# Designing a minibinder against a peptidase C39 domain

The target is a peptidase C39 domain-containing protein from the Terrabacteria group.

Target sequence: MSRLILPVPHIQQRQQGDCLVACAVMLLQYLGRPADYKALSKLLQVRPHIGTPAANIRNLETLGVTVIYTQGTWADLEHHLAHNRPCLALVQTGELPYWQERTEHAVVVVGLDETFVYLNDPDFPDAPIQTPRNEFDLAWLEQDEHYAVLMPA

Starting binder sequence: QFYFDDEKITPEELFKNFLKLFFRKVLYALIKNPNLSDEEKIELVLEILEEVAERFEERVRRRYR

Modelled complex:
Amino acid sequence: MSRLILPVPHIQQRQQGDCLVACAVMLLQYLGRPADYKALSKLLQVRPHIGTPAANIRNLETLGVTVIYTQGTWADLEHHLAHNRPCLALVQTGELPYWQERTEHAVVVVGLDETFVYLNDPDFPDAPIQTPRNEFDLAWLEQDEHYAVLMPA
Amino acid sequence: QFYFDDEKITPEELFKNFLKLFFRKVLYALIKNPNLSDEEKIELVLEILEEVAERFEERVRRRYR
Repeated sequence: MSRLILPVPHIQQRQQGDCLVACAVMLLQYLGRPADYKALSKLLQVRPHIGTPAANIRNLETLGVTVIYTQGTWADLEHHLAHNRPCLALVQTGELPYWQERTEHAVVVVGLDETFVYLNDPDFPDAPIQTPRNEFDLAWLEQDEHYAVLMPA
Repeated sequence: QFYFDDEKITPEELFKNFLKLFFRKVLYALIKNPNLSDEEKIELVLEILEEVAERFEERVRRRYR
């Protein structure tokens, strides 16, 4: 049981459709790597105001990092966080208590405990946001429990 | 916003995902509402079933038109 909150830099997305780009910047900056927002927008092939294909997160491998993008369990998130790997999670915002809208979105999980998950959400200026575990679980489950982590190559 | 562009999901995986979401939502709803009558529990389960079914119908329409 970890109570560690990883010091992931918080990056707000610049427009609708940029959630994966903002999350990628957060993960790369956490690794201490250069993370140019515009270059990443091109690399991930963002369509402004529409969104980004989720699988394009794998394109980050061209930057010399290893990308895990897969489906997992709560135990996988715990494992990665315990090894200092923040997790990009694909969520349905309609299940998150601090959201007013229902959309497909990406957040960075920076910590968790028995009761809460701690999220850097690129649509909000404040971070981390403390979210009840069960509500995050439903939000993540609605996107079939997809997550991504970056690792040094 | 993101979207999935790998359009194919097997019917078996679709059904499995439906069941996981439905049962988890029912479980958490019952835990959150421990004092419901039997009739209220049935209504809640049916409401969740309808909600989840609508989400999966939309998912099929987007992927298969």

All structures and outcomes described here are computed predictions, not laboratory measurements.

## The first helix and the N-terminal loop

What does R24F, in the binder's first helix, do to the starting design?

It is predicted to weaken binding and is not kept. Binder Arg24 forms a salt bridge with target Asp137 and lies against target Leu138 and Leu141, whereas phenylalanine retains only Leu141. Binder Arg59 and Arg62 also lose polar contacts. Arginine probably suits this site because it offers both a hydrocarbon stem for the leucines and a charged tip for the acid.

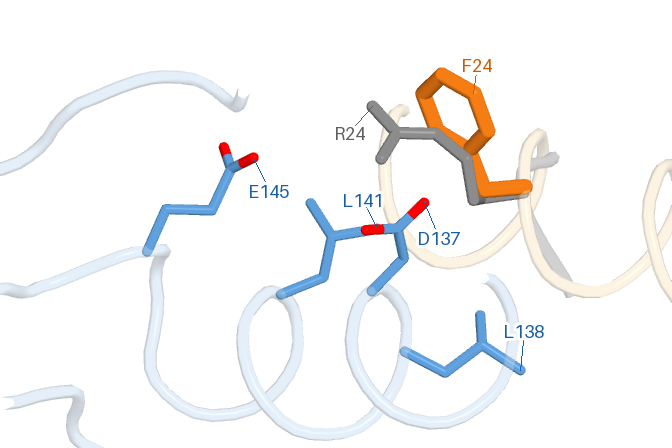
R24F beside target Asp137, Leu138, Leu141 and Glu145, with the old side chain gray, the new one orange and target residues blue. Here and below, any dashes link polar atoms that lie close in one sampled model; the description keeps to bonds found in a majority of the models.

How does the design fare with Q1W/L21V/R55E?

The modelled interface deteriorates sharply. Originally, binder Gln1 hydrogen-bonds to target Thr52 and Thr103, binder Leu21 rests on target Leu141 and Glu142, and binder Arg55 pairs with that same glutamate. The new binder cannot be placed reliably, so its contacts are unknown and no single change can be blamed.

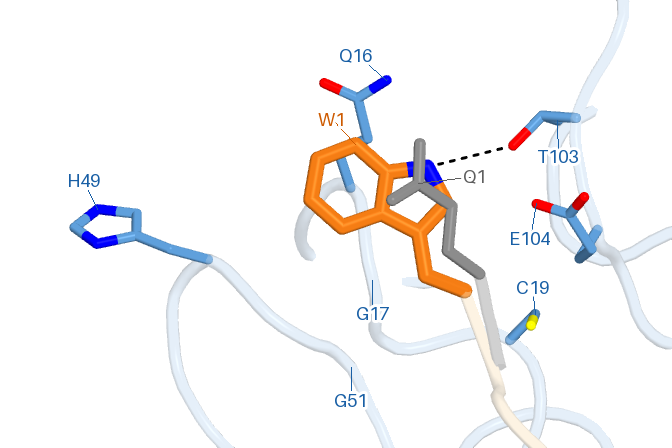
Q1W near target Gln16, Cys19, His49, Thr103 and Glu104.

What follows from F2Y/K20R/L21R?

Affinity is expected to fall steeply, again without a dependable pose. Binder Phe2 normally sits among target Leu20, Leu90, Glu104, His105 and Gln143, while binder Lys20 and Leu21 both touch target Leu141. A hydroxyl at position 2 or a charge at position 21 might suit these partly nonpolar sites poorly, but neither is tested alone.

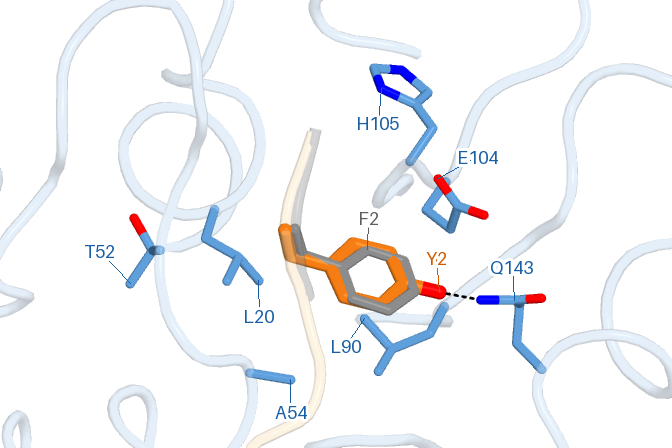
F2Y among target Leu20, Ala54, Leu90, Glu104, His105 and Gln143.

What is the effect of K25L, in the first helix?

The modelled interface deteriorates, so the starting sequence remains the working design. Leucine preserves the contact of binder Lys25 with target Leu138 but cannot replace its salt bridge to target Glu95. The charge appears to matter, even though binder Tyr28 gains a hydrogen bond to target Asn134.

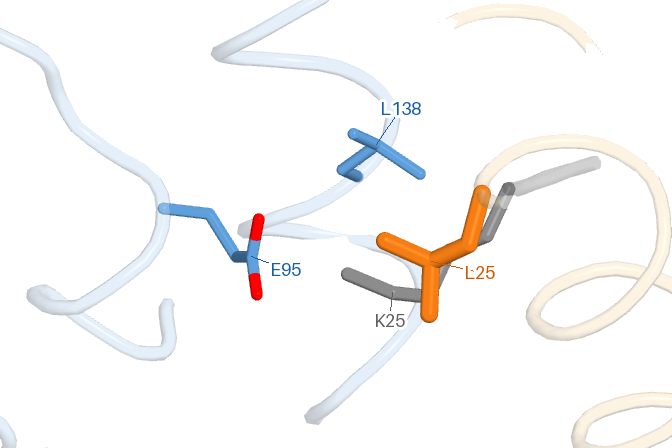
K25L beside target Glu95 and Leu138.

How does N17W, earlier in that helix, affect the design?

It is predicted to strengthen binding greatly and joins the working design. Binder Asn17 hydrogen-bonds to target Asp144. Tryptophan instead bonds to the backbone of target Leu141 and leans on target Glu142. The benefit plausibly comes from the indole ring, which combines a broad surface with a hydrogen-bond donor. Binder Arg59 and Arg62 lose the same contacts as with R24F, suggesting that those are dispensable.

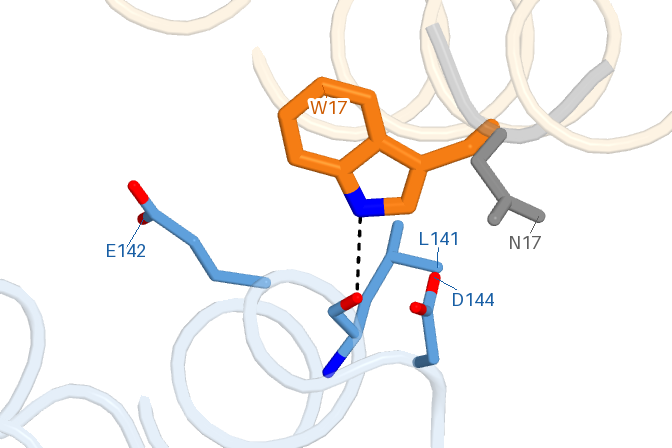
N17W beside target Leu141, Glu142 and Asp144.

With Trp17 in place, what does L21F do one turn along?

Predicted binding is essentially unchanged, and leucine stays. Binder Leu21 here touches target Leu141, while phenylalanine also reaches target Leu138 and Glu142. There seems to be room for a ring, but the wider contact brings no evident advantage.

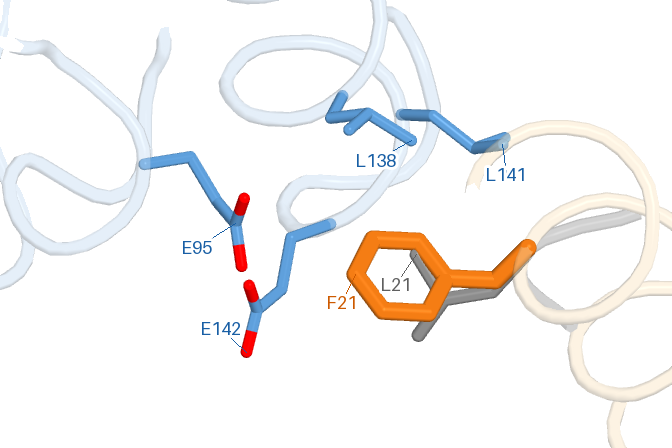
L21F near target Glu95, Leu138, Leu141 and Glu142.

## The loop's backbone pairing and nearby positions

What happens with Y3I, in the N-terminal loop?

Expected affinity stays about level, and the change is set aside. Binder Tyr3 runs along target Gly51, Thr52 and Pro53, pairing backbone to backbone with target Thr52 and Ala54. With isoleucine the pose shifts: position 3 meets target Cys19, Leu20, Ala54, Glu104 and His105, while binder Phe2 leaves target Leu20 and Leu90. One hydrophobic side chain may be standing in for another.

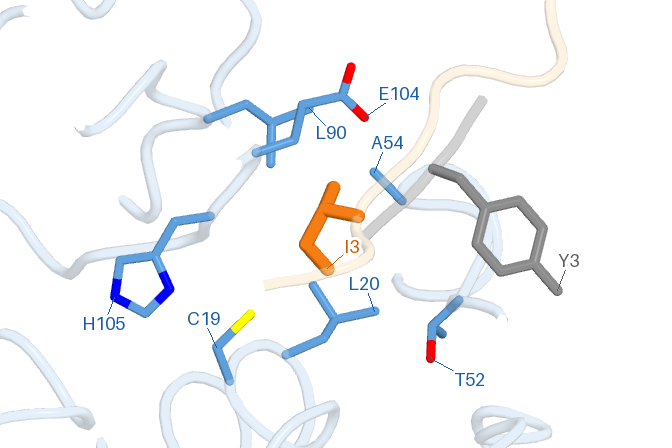
Y3I among target Cys19, Leu20, Thr52, Ala54, Glu104 and His105.

What comes of F4P/K20R/Y64F?

The modelled interface holds steady, leaving the working design as it is. Binder Phe4 contacts target Ala54, Leu90 and His146, whereas proline touches target Glu104, and binder Tyr3 loses its backbone bond to target Ala54. Binder Arg20 reproduces lysine's contacts, and position 64 has no lasting partner. The ring at position 4 seems replaceable in this combination.

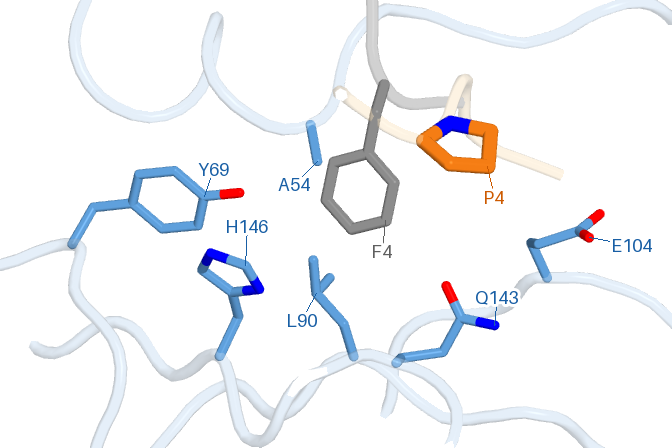
F4P near target Ala54, Leu90, Glu104 and His146.

What does K20R do alone?

It makes no appreciable difference to predicted binding and is not adopted. Both lysine and arginine lie against target Leu141 and form a salt bridge with target Glu145, so either long, positive side chain appears to serve.

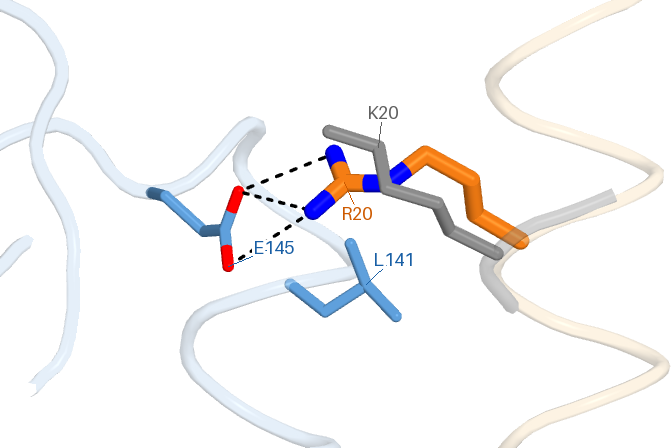
K20R beside target Leu141 and Glu145.

How does the design respond to Y3I/F4P/I9K?

The modelled interface improves, and all three changes enter the working design. Binder Ile3 keeps tyrosine's contacts, including the backbone bonds to target Thr52 and Ala54, and adds target Ile50. Binder Pro4 trades phenylalanine's partners for target Glu104. Binder Lys9 settles against target Asp144, which isoleucine only grazed.

Y3I and F4P each appeared in a neutral design, but that does not prove I9K responsible. The changes may cooperate, perhaps with proline restricting the loop's shape.

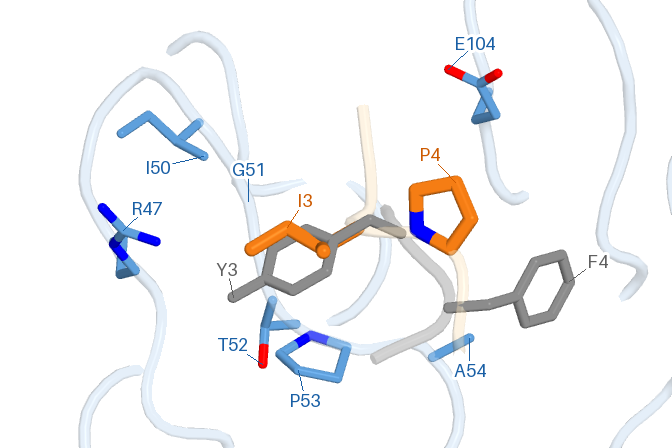
Y3I/F4P near target Ile50, Gly51, Thr52, Pro53, Ala54 and Glu104.

## Charged helix positions and the N-terminus

What is the result of Q1G/K32D/A53T?

This design is expected to reduce affinity markedly. Binder Gln1 only skims the target, and glycine gains a backbone bond to target Glu104. Binder Lys32, however, forms a salt bridge with target Glu135, whereas aspartate merely brushes target Asn134. Binder position 53 has no stable contact in either form. Reversing a charge beside an acid is a plausible cause, though it is not isolated.

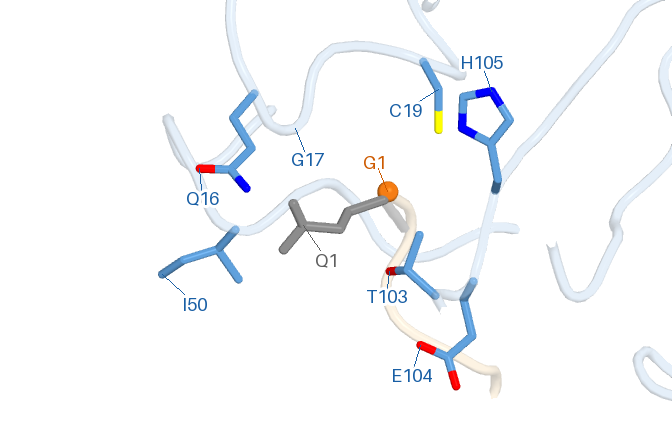
Q1G near target Gln16, Cys19, Ile50, Glu104 and His105.

How does R24Q compare with the working design?

Binding is predicted to weaken. Binder Arg24 now bridges target Asp137 and Glu145 while resting on target Leu141. Glutamine makes only faint contact with target Leu138 and Leu141. Since both an aromatic and a neutral polar replacement fall short, the positive charge is probably what this position needs.

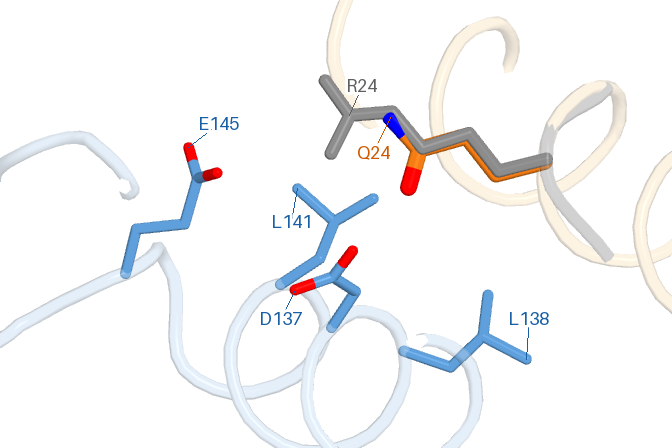
R24Q beside target Asp137, Leu138, Leu141 and Glu145.

What does E40K do in the second helix?

The modelled interface deteriorates severely. Neither binder Glu40 nor its replacement has a steady target partner. Among scattered shifts elsewhere, binder Trp17 stops packing against target Leu141, and binder Lys9 switches from packing to a salt bridge with target Asp144. These contacts do not explain so large a loss, although an effect on the binder's own fold is possible.

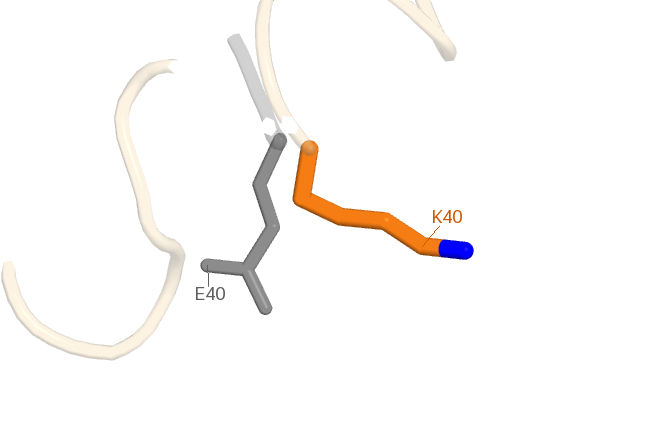
E40K with the old binder laid onto the new pose and no target residue near enough to draw.

What does K20R do alongside the remodelled loop?

Expected affinity is much the same, so lysine remains. Binder Lys20 here only packs against target Leu141, and arginine adds a salt bridge to target Glu145 without clear benefit. Binder Trp17 and Lys9 shift as they do with E40K, which argues against those shifts alone causing that loss.

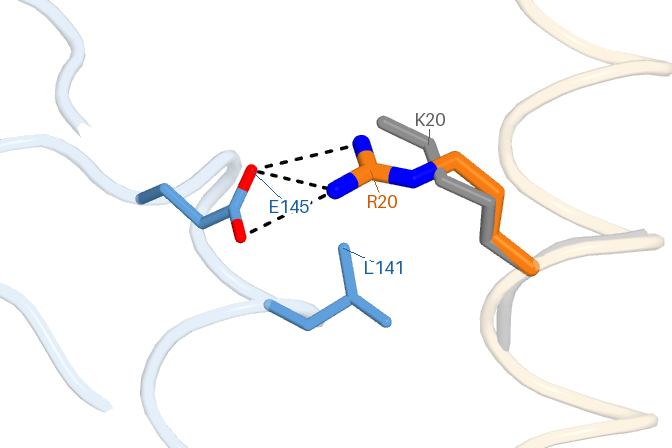
K20R next to target Leu141 and Glu145.

Where does Q1G/V26S/R55L take the design?

It is predicted to weaken binding substantially. Binder Arg55, in the second helix, forms salt bridges with target Glu95 and Glu142 despite lying near the positive target Arg102. Leucine removes that possible repulsion but loses the bridges too. Binder position 1 remains loosely engaged, and position 26 has no persistent target contact. The lost bridges may be responsible, though serine could also destabilize the first helix.

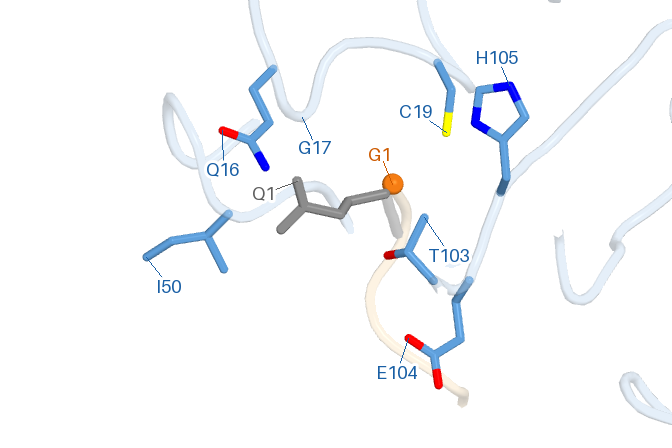
Q1G among target Gly17, Cys19, Ile50, Glu104 and His105.

## The loop together with the helices

What happens under I3W/D5E/R55E?

A large drop in affinity is expected. Binder Trp3 covers the same target stretch as isoleucine but lacks the backbone bond to target Ala54, and binder Phe2 loses its backbone bond to target Glu104. Either acid at binder position 5 makes only glancing contact. Binder Glu55 gives up arginine's bridges to target Glu95 and Glu142. Both disturbed loop pairing and charge reversal could contribute.

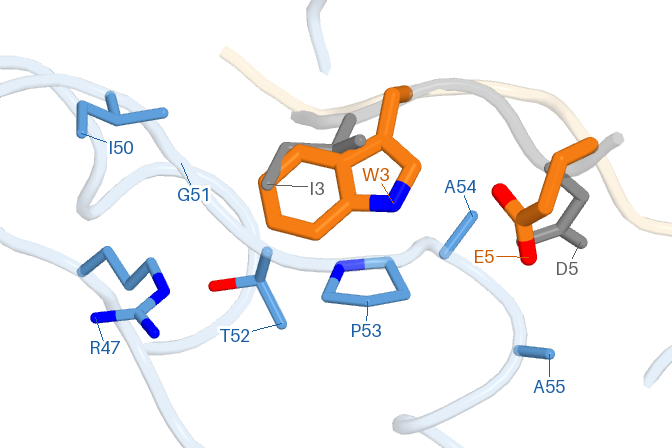
I3W/D5E near target Ile50, Thr52, Pro53, Ala54 and Ala55.

How does Q1M/I3V/R59P fare?

The modelled interface deteriorates greatly. Binder Met1 engages more closely than glutamine, lying against target Gln16 and Ile50, and binder Val3 preserves isoleucine's backbone bonds. Binder Pro59, though, loses arginine's salt bridge to target Asp144. Proline also lacks the backbone NH used in helical hydrogen bonding, making it a reasonable but unproven suspect.

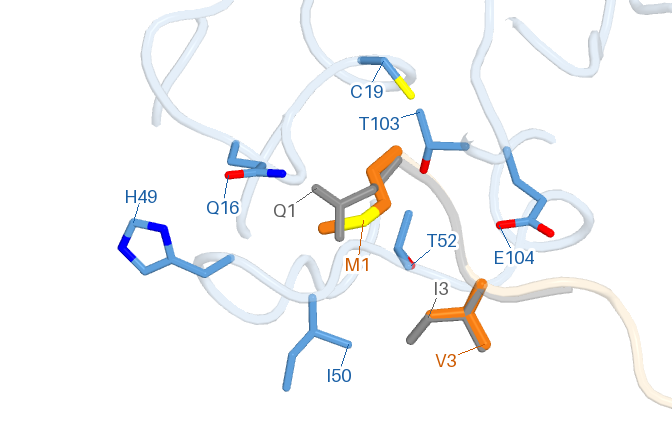
Q1M/I3V near target Gln16, Cys19, Ile50, Thr52 and Glu104.

What is the effect of F2H/D5T/L21R?

Predicted binding weakens drastically, and no reliable pose emerges. In the working design, binder Phe2 nestles among target Leu20, Ala54, Leu90 and His105, binder Leu21 covers target Leu141 and Glu142, and binder Asp5 is peripheral. As in F2Y/K20R/L21R, positions 2 and 21 become more polar together, so their effects cannot be separated.

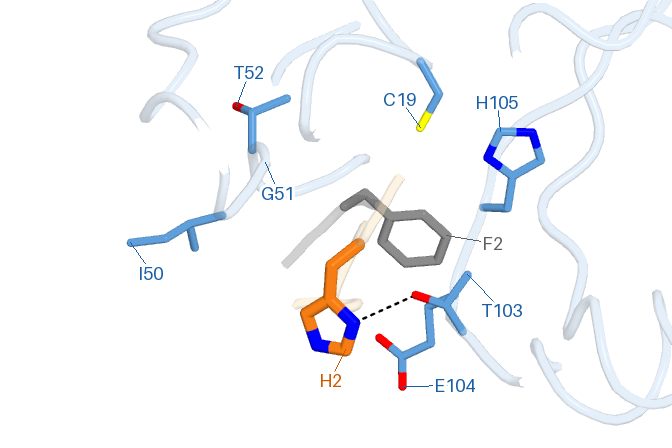
F2H near target Cys19, Ile50, Thr52, Glu104 and His105.

What does Y64F do by itself?

The modelled interface neither improves nor deteriorates noticeably, and the change is not kept. Neither side chain makes sustained target contact from this end of the second helix, which fits the lack of effect.

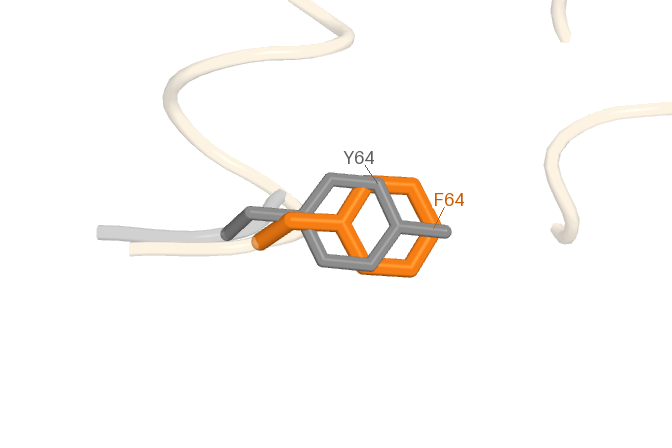
Y64F, with no target residue near enough to draw.

## The whole interface

The best design overall carries Y3I/F4P/I9K/N17W. Its interface is modelled with confidence, and it is predicted to bind far more strongly than the starting design.

Final binder sequence: QFIPDDEKKTPEELFKWFLKLFFRKVLYALIKNPNLSDEEKIELVLEILEEVAERFEERVRRRYR

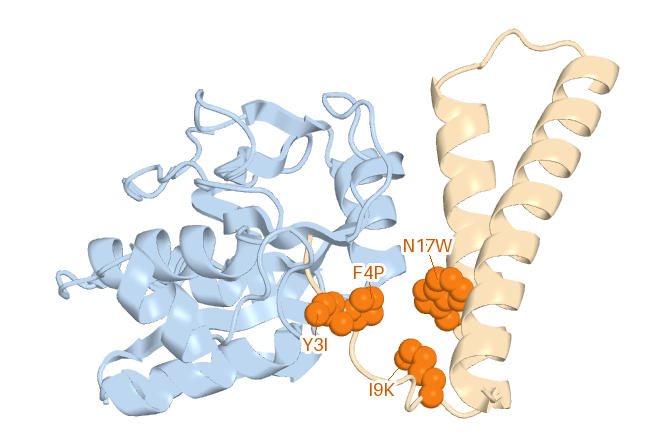
The final complex, with the target pale blue, the binder pale orange and the side chains changed by Y3I/F4P/I9K/N17W as orange spheres.

The predictions favor a binder whose N-terminal loop pairs with the backbone of target Thr52, Ala54 and Glu104 and seats Phe2 against target Leu20, Leu90 and His105. Binder Ile3, Pro4 and Lys9 are favored as a set.

On the first helix, the clearest single gain comes from Trp17, which both packs and hydrogen-bonds at target Leu141 and Glu142. Binder position 21 accepts leucine or phenylalanine, and position 20 accepts lysine or arginine. The surrounding acids favor long, positive side chains: binder Arg24 for target Asp137 and Glu145, and binder Lys25 for target Glu95. Binder Lys32, Arg55 and Arg59 fit that pattern, although their evidence comes only from combined changes. Binder Tyr28 contacts target Asn134, Asp137 and Leu138, but no alternative is tested.

The predictions argue against neutralizing binder positions 24 or 25, and against E40K despite its lack of steady target contact. More tentatively, they disfavor more polar residues at position 2, valine or arginine at 21, acids facing the target's acidic patch, and proline within the second helix.